Engineer: The target is a glutaredoxin domain-containing protein: MQQTVIVYTAPGCPDCAAVKQFLHERGIAFEERDISHPDVAQEAKTRYGVRIAPITVLGDAFFYGTFQDQRPKLDAALQK

The starting antibody Fv, numbered sequentially along each chain, is: VH: QVQLVQSGAEVKKPGSSVKVSCKSSGGSLRNYIISWVRQAPGQGLDWMGGILTLYGYTAYAQKFQGRVTISADIFSNTAYMELNSLTSEDTAVYFCARDSIQGEIWGFDVWGQGTTVTVSS VL: QSALTQPPAVSGTPGQRVTISCSGSDSIIGGGYVNWYQQFPGTAPKLLIYSNNKRPSVVPDRFSGSKSGTSASLAISGLQSEDEAEYYCAAEKGSPLGTVFGGGTQLTVL

Predicted starting complex, target first:
Amino acid sequence: MQQTVIVYTAPGCPDCAAVKQFLHERGIAFEERDISHPDVAQEAKTRYGVRIAPITVLGDAFFYGTFQDQRPKLDAALQK
Amino acid sequence: QVQLVQSGAEVKKPGSSVKVSCKSSGGSLRNYIISWVRQAPGQGLDWMGGILTLYGYTAYAQKFQGRVTISADIFSNTAYMELNSLTSEDTAVYFCARDSIQGEIWGFDVWGQGTTVTVSS
Amino acid sequence: QSALTQPPAVSGTPGQRVTISCSGSDSIIGGGYVNWYQQFPGTAPKLLIYSNNKRPSVVPDRFSGSKSGTSASLAISGLQSEDEAEYYCAAEKGSPLGTVFGGGTQLTVL
Repeated sequence: MQQTVIVYTAPGCPDCAAVKQFLHERGIAFEERDISHPDVAQEAKTRYGVRIAPITVLGDAFFYGTFQDQRPKLDAALQK
Repeated sequence: QVQLVQSGAEVKKPGSSVKVSCKSSGGSLRNYIISWVRQAPGQGLDWMGGILTLYGYTAYAQKFQGRVTISADIFSNTAYMELNSLTSEDTAVYFCARDSIQGEIWGFDVWGQGTTVTVSS
Repeated sequence: QSALTQPPAVSGTPGQRVTISCSGSDSIIGGGYVNWYQQFPGTAPKLLIYSNNKRPSVVPDRFSGSKSGTSASLAISGLQSEDEAEYYCAAEKGSPLGTVFGGGTQLTVL
């Protein structure tokens, strides 16, 4: 089964850029969703209970906070 | 119970600056936006700006851009608002308020008690 | 010149239902979320309604919020003298770091 990878982002968000770069460097494709749009914000609230980008979704797991907060969790989740 | 406790009232001369503090007790500011909202006598609520404390991101209402600086120190659990070049039109009560980045309730659920700033010659 | 327009005053008598309107635009209200705040004289505001129509647990169910098109409304049923206060709608301009308040509505209970 193909794992879903989504990054919720916002305009002018340095931590969002860092998460995207982290995934890009590892060759991980992802769908980007802009949380500044109300429908996307409602989606994030309903699914994850979080209103601040970045939010990184890997299948059934999700991560939020600064890139520094997320990185060790993303590393652990992506280990082979 | 979480409380936001603000610094005491201030009387200032025109042209000076004021820095108001907002300390959280009973909970961390880490996962919150801290906003500053002022209210001039007999007037409505006026959002000045805010900070995503964990991220360090700030935004300011256009009306205050260039005169206001908002900051936070997660280690002391305190947010600050500094307003420069004061005039009598800046006489107001200044509130801090928190807004969660997660959870069910999105909005200013905890407010400081307010800090009265009086600007007079 | 708030982007959110409220009537400056409304009144009612005990037991009545009153409504307070909040008018804006598609970008602020139509596609967004509206909160309501209650403020008694000399005190800080209190969150009354969030996410258009949801209440914090401490807020009585006689307070309700709704949104239609570019307008939002706060309704107070079974009006009580203790409801005499200033009421503000608020919304976000595309970001949680972009709150806009309405001009406020003074509710008088006659």

Analyst: All structures and binding outcomes here are computed predictions, not measurements.

Engineer: The first round is H:D99H+H:G103N, with H: and L: marking antibody chains and target residues unprefixed. H:Asp99 forms a salt bridge with Arg51, and H:Gly103 bonds backbone to backbone with Gly49. Would dropping this variant mean missing a better binder?

Analyst: No, predicted binding declines sharply. The variant cannot be placed reliably. Losing the negative charge or crowding the glycine's position could each be responsible.

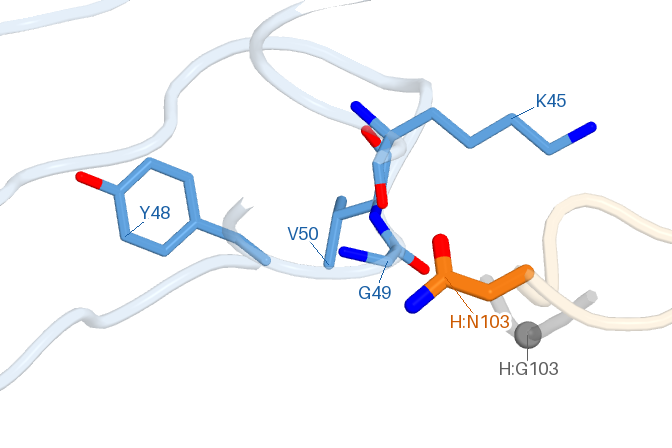
H:G103N overlaid on the earlier pose near Lys45, Gly49 and Val50, with the old residue gray, the new orange and the target blue. In every panel, a dashed line is a polar contact in that particular model; a bond that most other predictions lack is treated as absent in the text.

Engineer: Evaluate H:Q102A+H:W106F. H:Gln102 hydrogen-bonds to Tyr64, while H:Trp106 lies against Lys45, Val50 and Arg51.

Analyst: It probably outperforms the start, and becomes the incumbent. H:Ala102 touches Val50 and Tyr64, H:Phe106 meets Lys45, Gly49 and Arg51, and H:Ile101 gains Tyr64. Smaller side chains may seat CDR-H3 more snugly, though neither substitution is isolated.

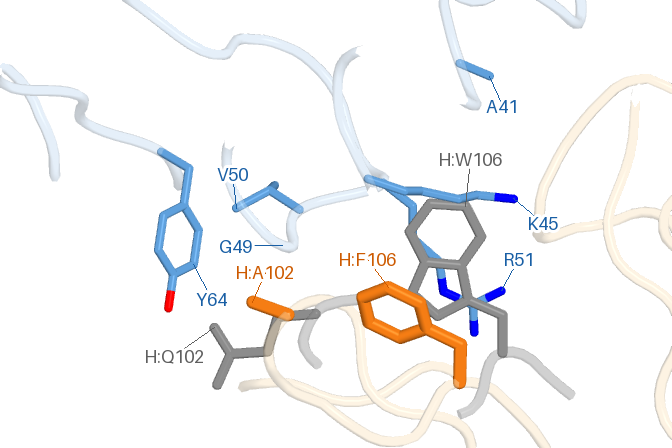
H:Q102A+H:W106F near Lys45, Val50, Arg51 and Tyr64.

Engineer: H:Tyr55 covers Ile52, Gly65 and Thr66 and bonds to the Gly65 backbone. L:Tyr33 rests against Gln42 and Lys45. Can I order H:Y55L+L:Y33R without losing binding?

Analyst: No, binding likely drops steeply. No dependable pose emerges. Leucine lacks the ring and hydroxyl, and arginine may repel Lys45.

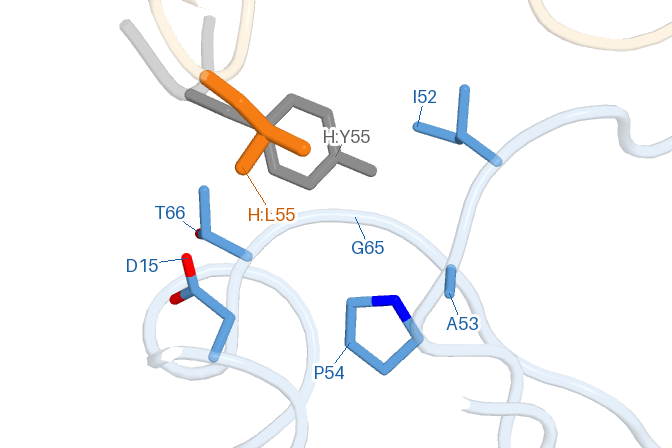
H:Y55L near Ile52, Gly65 and Thr66.

Engineer: Does H:T53V+L:G94D+L:L97I hold the target more firmly? None of the three original residues touches it consistently.

Analyst: Yes, more firmly by prediction, so all three carry forward. The new residues make no lasting contact either. L:Pro96 trades packing against Arg51 for a backbone hydrogen bond to it, and H:Tyr57 loses Pro14. These shifts don't clearly explain the gain.

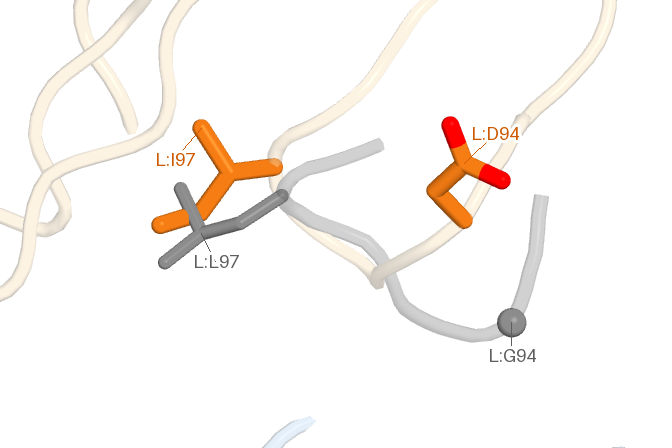
L:G94D+L:L97I, with no target residue close enough to draw.

Engineer: H:Leu54 leans on Thr66. If I skip H:L54Q, do I miss an improvement?

Analyst: Yes, keep it as the incumbent; it is predicted to bind better. Glutamine retains Thr66 and hydrogen-bonds to Asp69, while H:Tyr57 regains Pro14 and a bond to the Asp15 backbone. An amide plausibly suits this acidic edge better than a hydrocarbon.

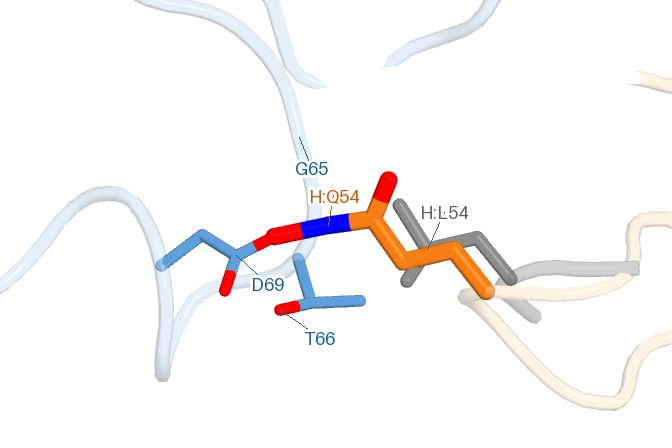
H:L54Q near Gly65, Thr66 and Asp69.

Engineer: How does L:G32F compare? L:Gly32, in CDR-L1, has no regular target contact.

Analyst: It probably matches the incumbent, which stays. The ring reaches Pro38, but that contact may be too peripheral to matter.

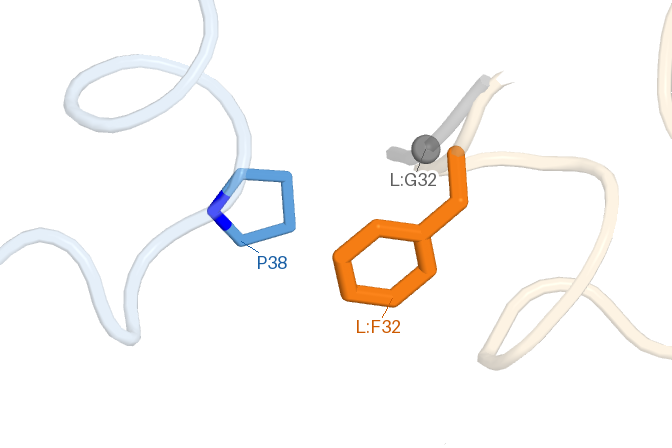
L:G32F beside Pro38.

Engineer: H:Ser100 hydrogen-bonds to Arg51 through its own backbone. Is H:S100L safe to order?

Analyst: No, binding likely drops. The bond survives, so contacts don't explain the loss. Leucine may fit the loop less comfortably.

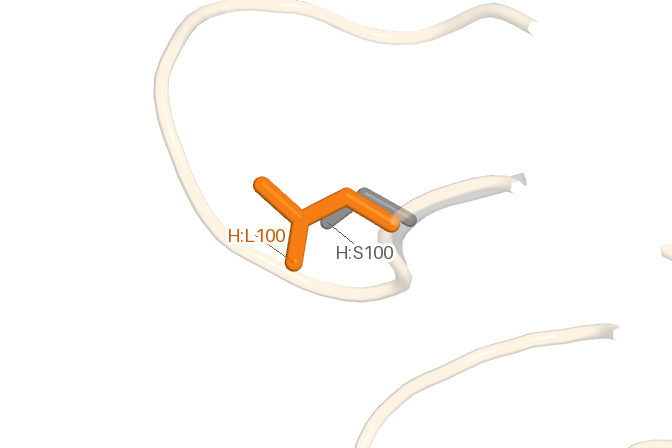
H:S100L, with no target residue close enough to draw.

Engineer: I'm curious whether H:D99E+L:Y33R binds more firmly. H:Asp99 pairs with Arg51, and L:Tyr33 contacts Gln42 and Lys45.

Analyst: No, far less firmly in the model. Glutamate keeps the salt bridge, but arginine loses Gln42 and puts positive charge beside Lys45. Repulsion fits both variants carrying L:Y33R, although the longer acid could also contribute.

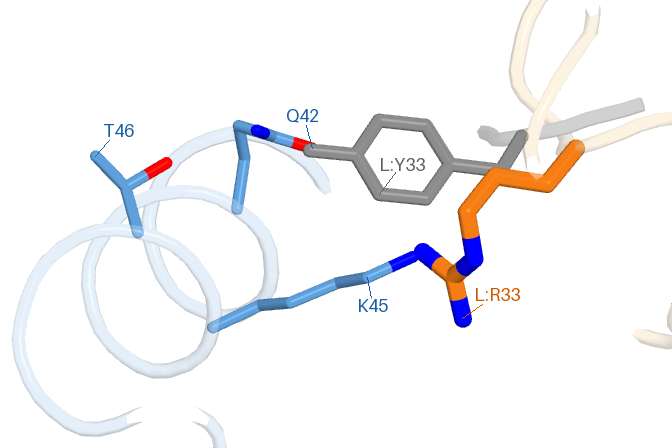
L:Y33R near Gln42, Lys45 and Thr46.

Engineer: I'm tempted to drop H:Y55P, which replaces the tyrosine spanning Ile52, Gly65 and Thr66. Would I miss a better binder?

Analyst: No, expected binding falls heavily. Proline touches only Thr66. The bonds from H:Gln54 to Asp69 and H:Tyr57 to the Asp15 backbone also vanish, suggesting that the tyrosine braces CDR-H2 or that proline distorts it.

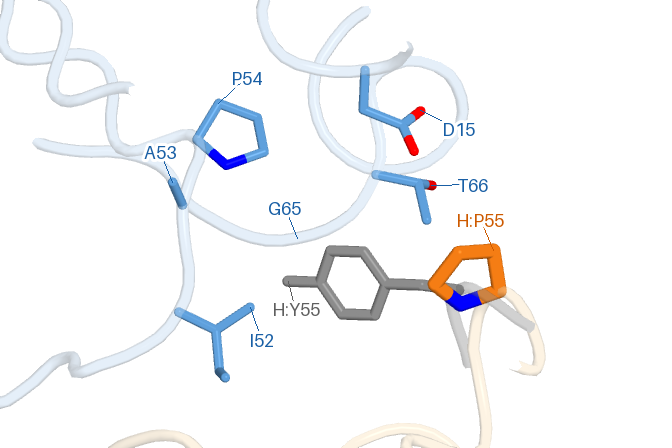
H:Y55P near Ile52, Gly65 and Thr66.

Engineer: Evaluate H:Q54Y+H:I101E+H:F106Y. H:Gln54 contacts Thr66 and Asp69, H:Ile101 touches Ile52 and bonds to the Arg51 backbone, and H:Phe106 meets Lys45 and Arg51.

Analyst: It probably underperforms the incumbent badly, and its placement is uncertain. A charge against nonpolar Ile52 is one suspect, but either tyrosine could share the blame.

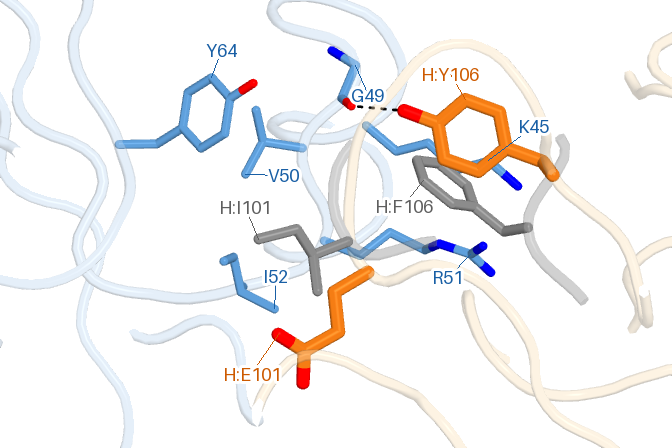
H:I101E+H:F106Y near Lys45, Arg51 and Ile52.

Engineer: H:Ile33 grazes Arg51 and Ile52, H:Tyr57 touches Pro14 and hydrogen-bonds to Asp15, and L:Pro96 contacts Arg51 and Ile52. Can I order H:I33Y+H:Y57K+L:P96R without worry?

Analyst: No, expect much weaker binding. The model finds no convincing arrangement. Possible causes include crowding at H:33, losing the H:Tyr57 ring and hydroxyl, and added positive charge near Arg51.

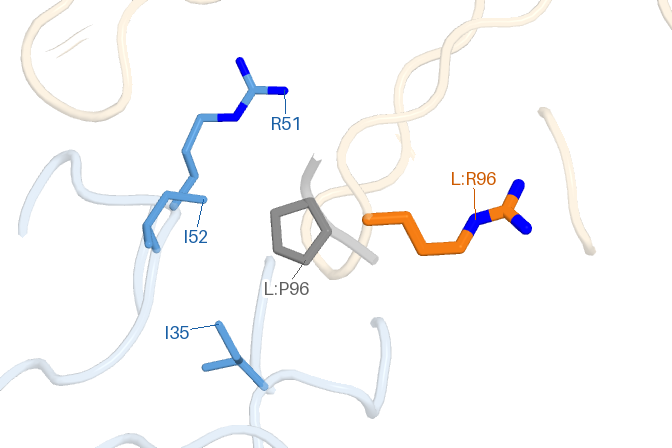
L:P96R near Ile35, Arg51 and Ile52.

Engineer: H:Leu52 sits against the target's Ile52. Does H:L52F tighten the hold?

Analyst: No, the predicted hold is far weaker. Phenylalanine still meets Ile52 and H:Ile33 gains Arg51, but L:Pro96 loses Ile52. The ring may be too bulky for this shared space.

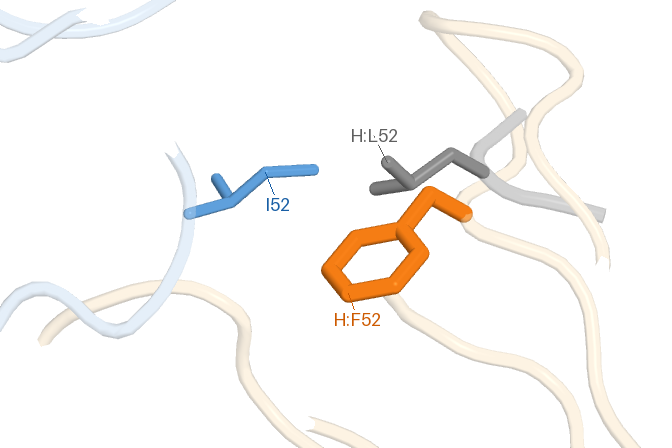
H:L52F beside the target's Ile52.

Engineer: H:Arg30, in CDR-H1, forms a salt bridge with Asp69. Would omitting H:R30K cost me a better binder?

Analyst: No, predicted binding is about the same, so arginine stays. Lysine keeps the bridge, suggesting that either positive side chain serves.

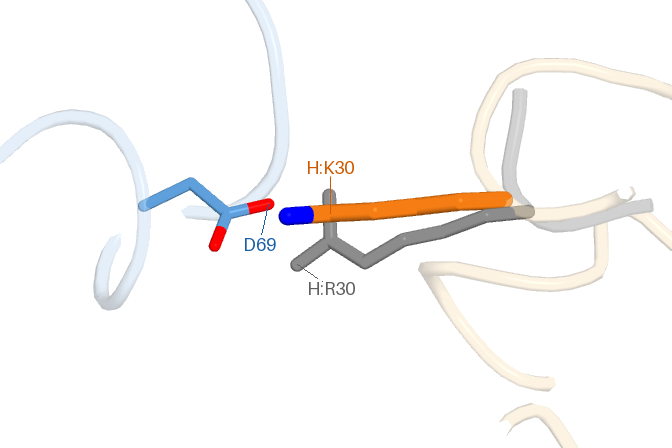
H:R30K beside Asp69.

Engineer: Assess H:L52V+L:G32A. H:Leu52 contacts Ile52, while L:Gly32 has no consistent partner.

Analyst: It probably outperforms the incumbent, and replaces it. Valine keeps Ile52, and alanine finds no steady contact. H:Ile33 settles against Arg51, H:Tyr57 gains Cys13, and the L:Lys93 backbone bonds to Arg51. Meanwhile H:Ser100 and L:Pro96 lose their Arg51 bonds, and H:Gln54 leaves Thr66. Less bulk at H:52 may permit closer seating, consistent with the phenylalanine result, but the alanine could contribute.

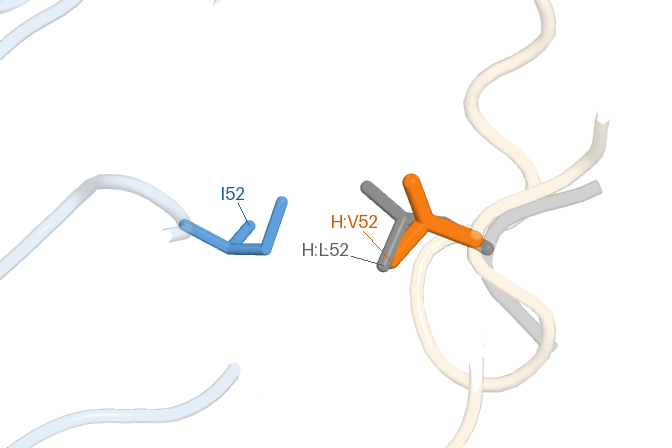
H:L52V beside the target's Ile52.

Engineer: H:Ile33 now rests on Arg51, and H:Tyr55 still covers Ile52, Gly65 and Thr66. Can I order H:I33N+H:Y55L without losing binding?

Analyst: No, binding likely drops a long way. Asparagine only brushes Arg51 and Ile52, and leucine reaches just Asp15 and Thr66. H:Val52 loses Ile52, and H:Gln54 loses Asp69. The missing tyrosine is a plausible cause, since every variant replacing it fares poorly, though asparagine may add to the loss.

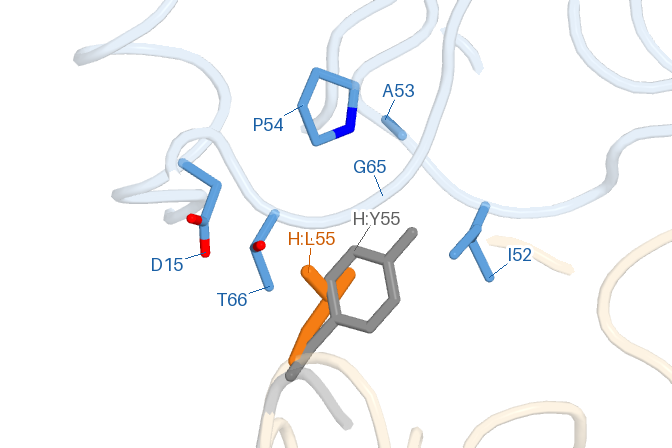
H:Y55L near Asp15, Ile52, Gly65 and Thr66.

Engineer: Which design is best overall?

Analyst: The incumbent, carrying H:L52V+H:T53V+H:L54Q+H:Q102A+H:W106F+L:G32A+L:G94D+L:L97I. It has a confidently modelled interface and is predicted to bind far better than the start: VH: QVQLVQSGAEVKKPGSSVKVSCKSSGGSLRNYIISWVRQAPGQGLDWMGGIVVQYGYTAYAQKFQGRVTISADIFSNTAYMELNSLTSEDTAVYFCARDSIAGEIFGFDVWGQGTTVTVSS VL: QSALTQPPAVSGTPGQRVTISCSGSDSIIGGAYVNWYQQFPGTAPKLLIYSNNKRPSVVPDRFSGSKSGTSASLAISGLQSEDEAEYYCAAEKDSPIGTVFGGGTQLTVL

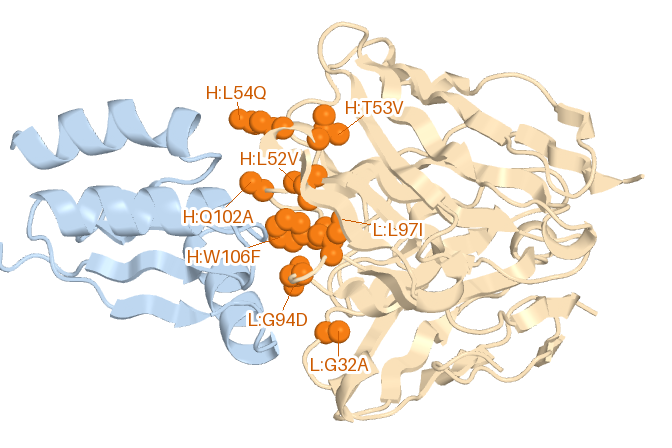
The final complex, with the target pale blue, the binder pale orange and the substituted side chains as orange spheres.

Engineer: What does this target want from a binder?

Analyst: The predictions favor acids facing its basic patch. H:Asp99 pairs with Arg51, and in the final model L:Asp94 bridges both Lys45 and Arg51, although it makes no steady contact when introduced. Asp69 suits a positive charge at H:30 and an amide at H:54.

Around Ile52, they favor modest aliphatic side chains such as H:Val52 and H:Ile101. The tyrosine at H:55 spans Ile52, Gly65 and Thr66, while those at H:57 and L:33 combine packing with hydrogen bonds to Asp15 and Gln42, respectively. CDR-H3 bonds to the Arg51 and Gly49 backbones through H:Ile101 and H:Gly103, with compact H:Ala102 and aromatic H:Phe106 alongside.

They argue against extra bulk at H:52, leucine at H:100 and replacing H:Tyr55. Positive charge near Lys45 or Arg51 also looks unfavorable, though that evidence comes only from combined substitutions.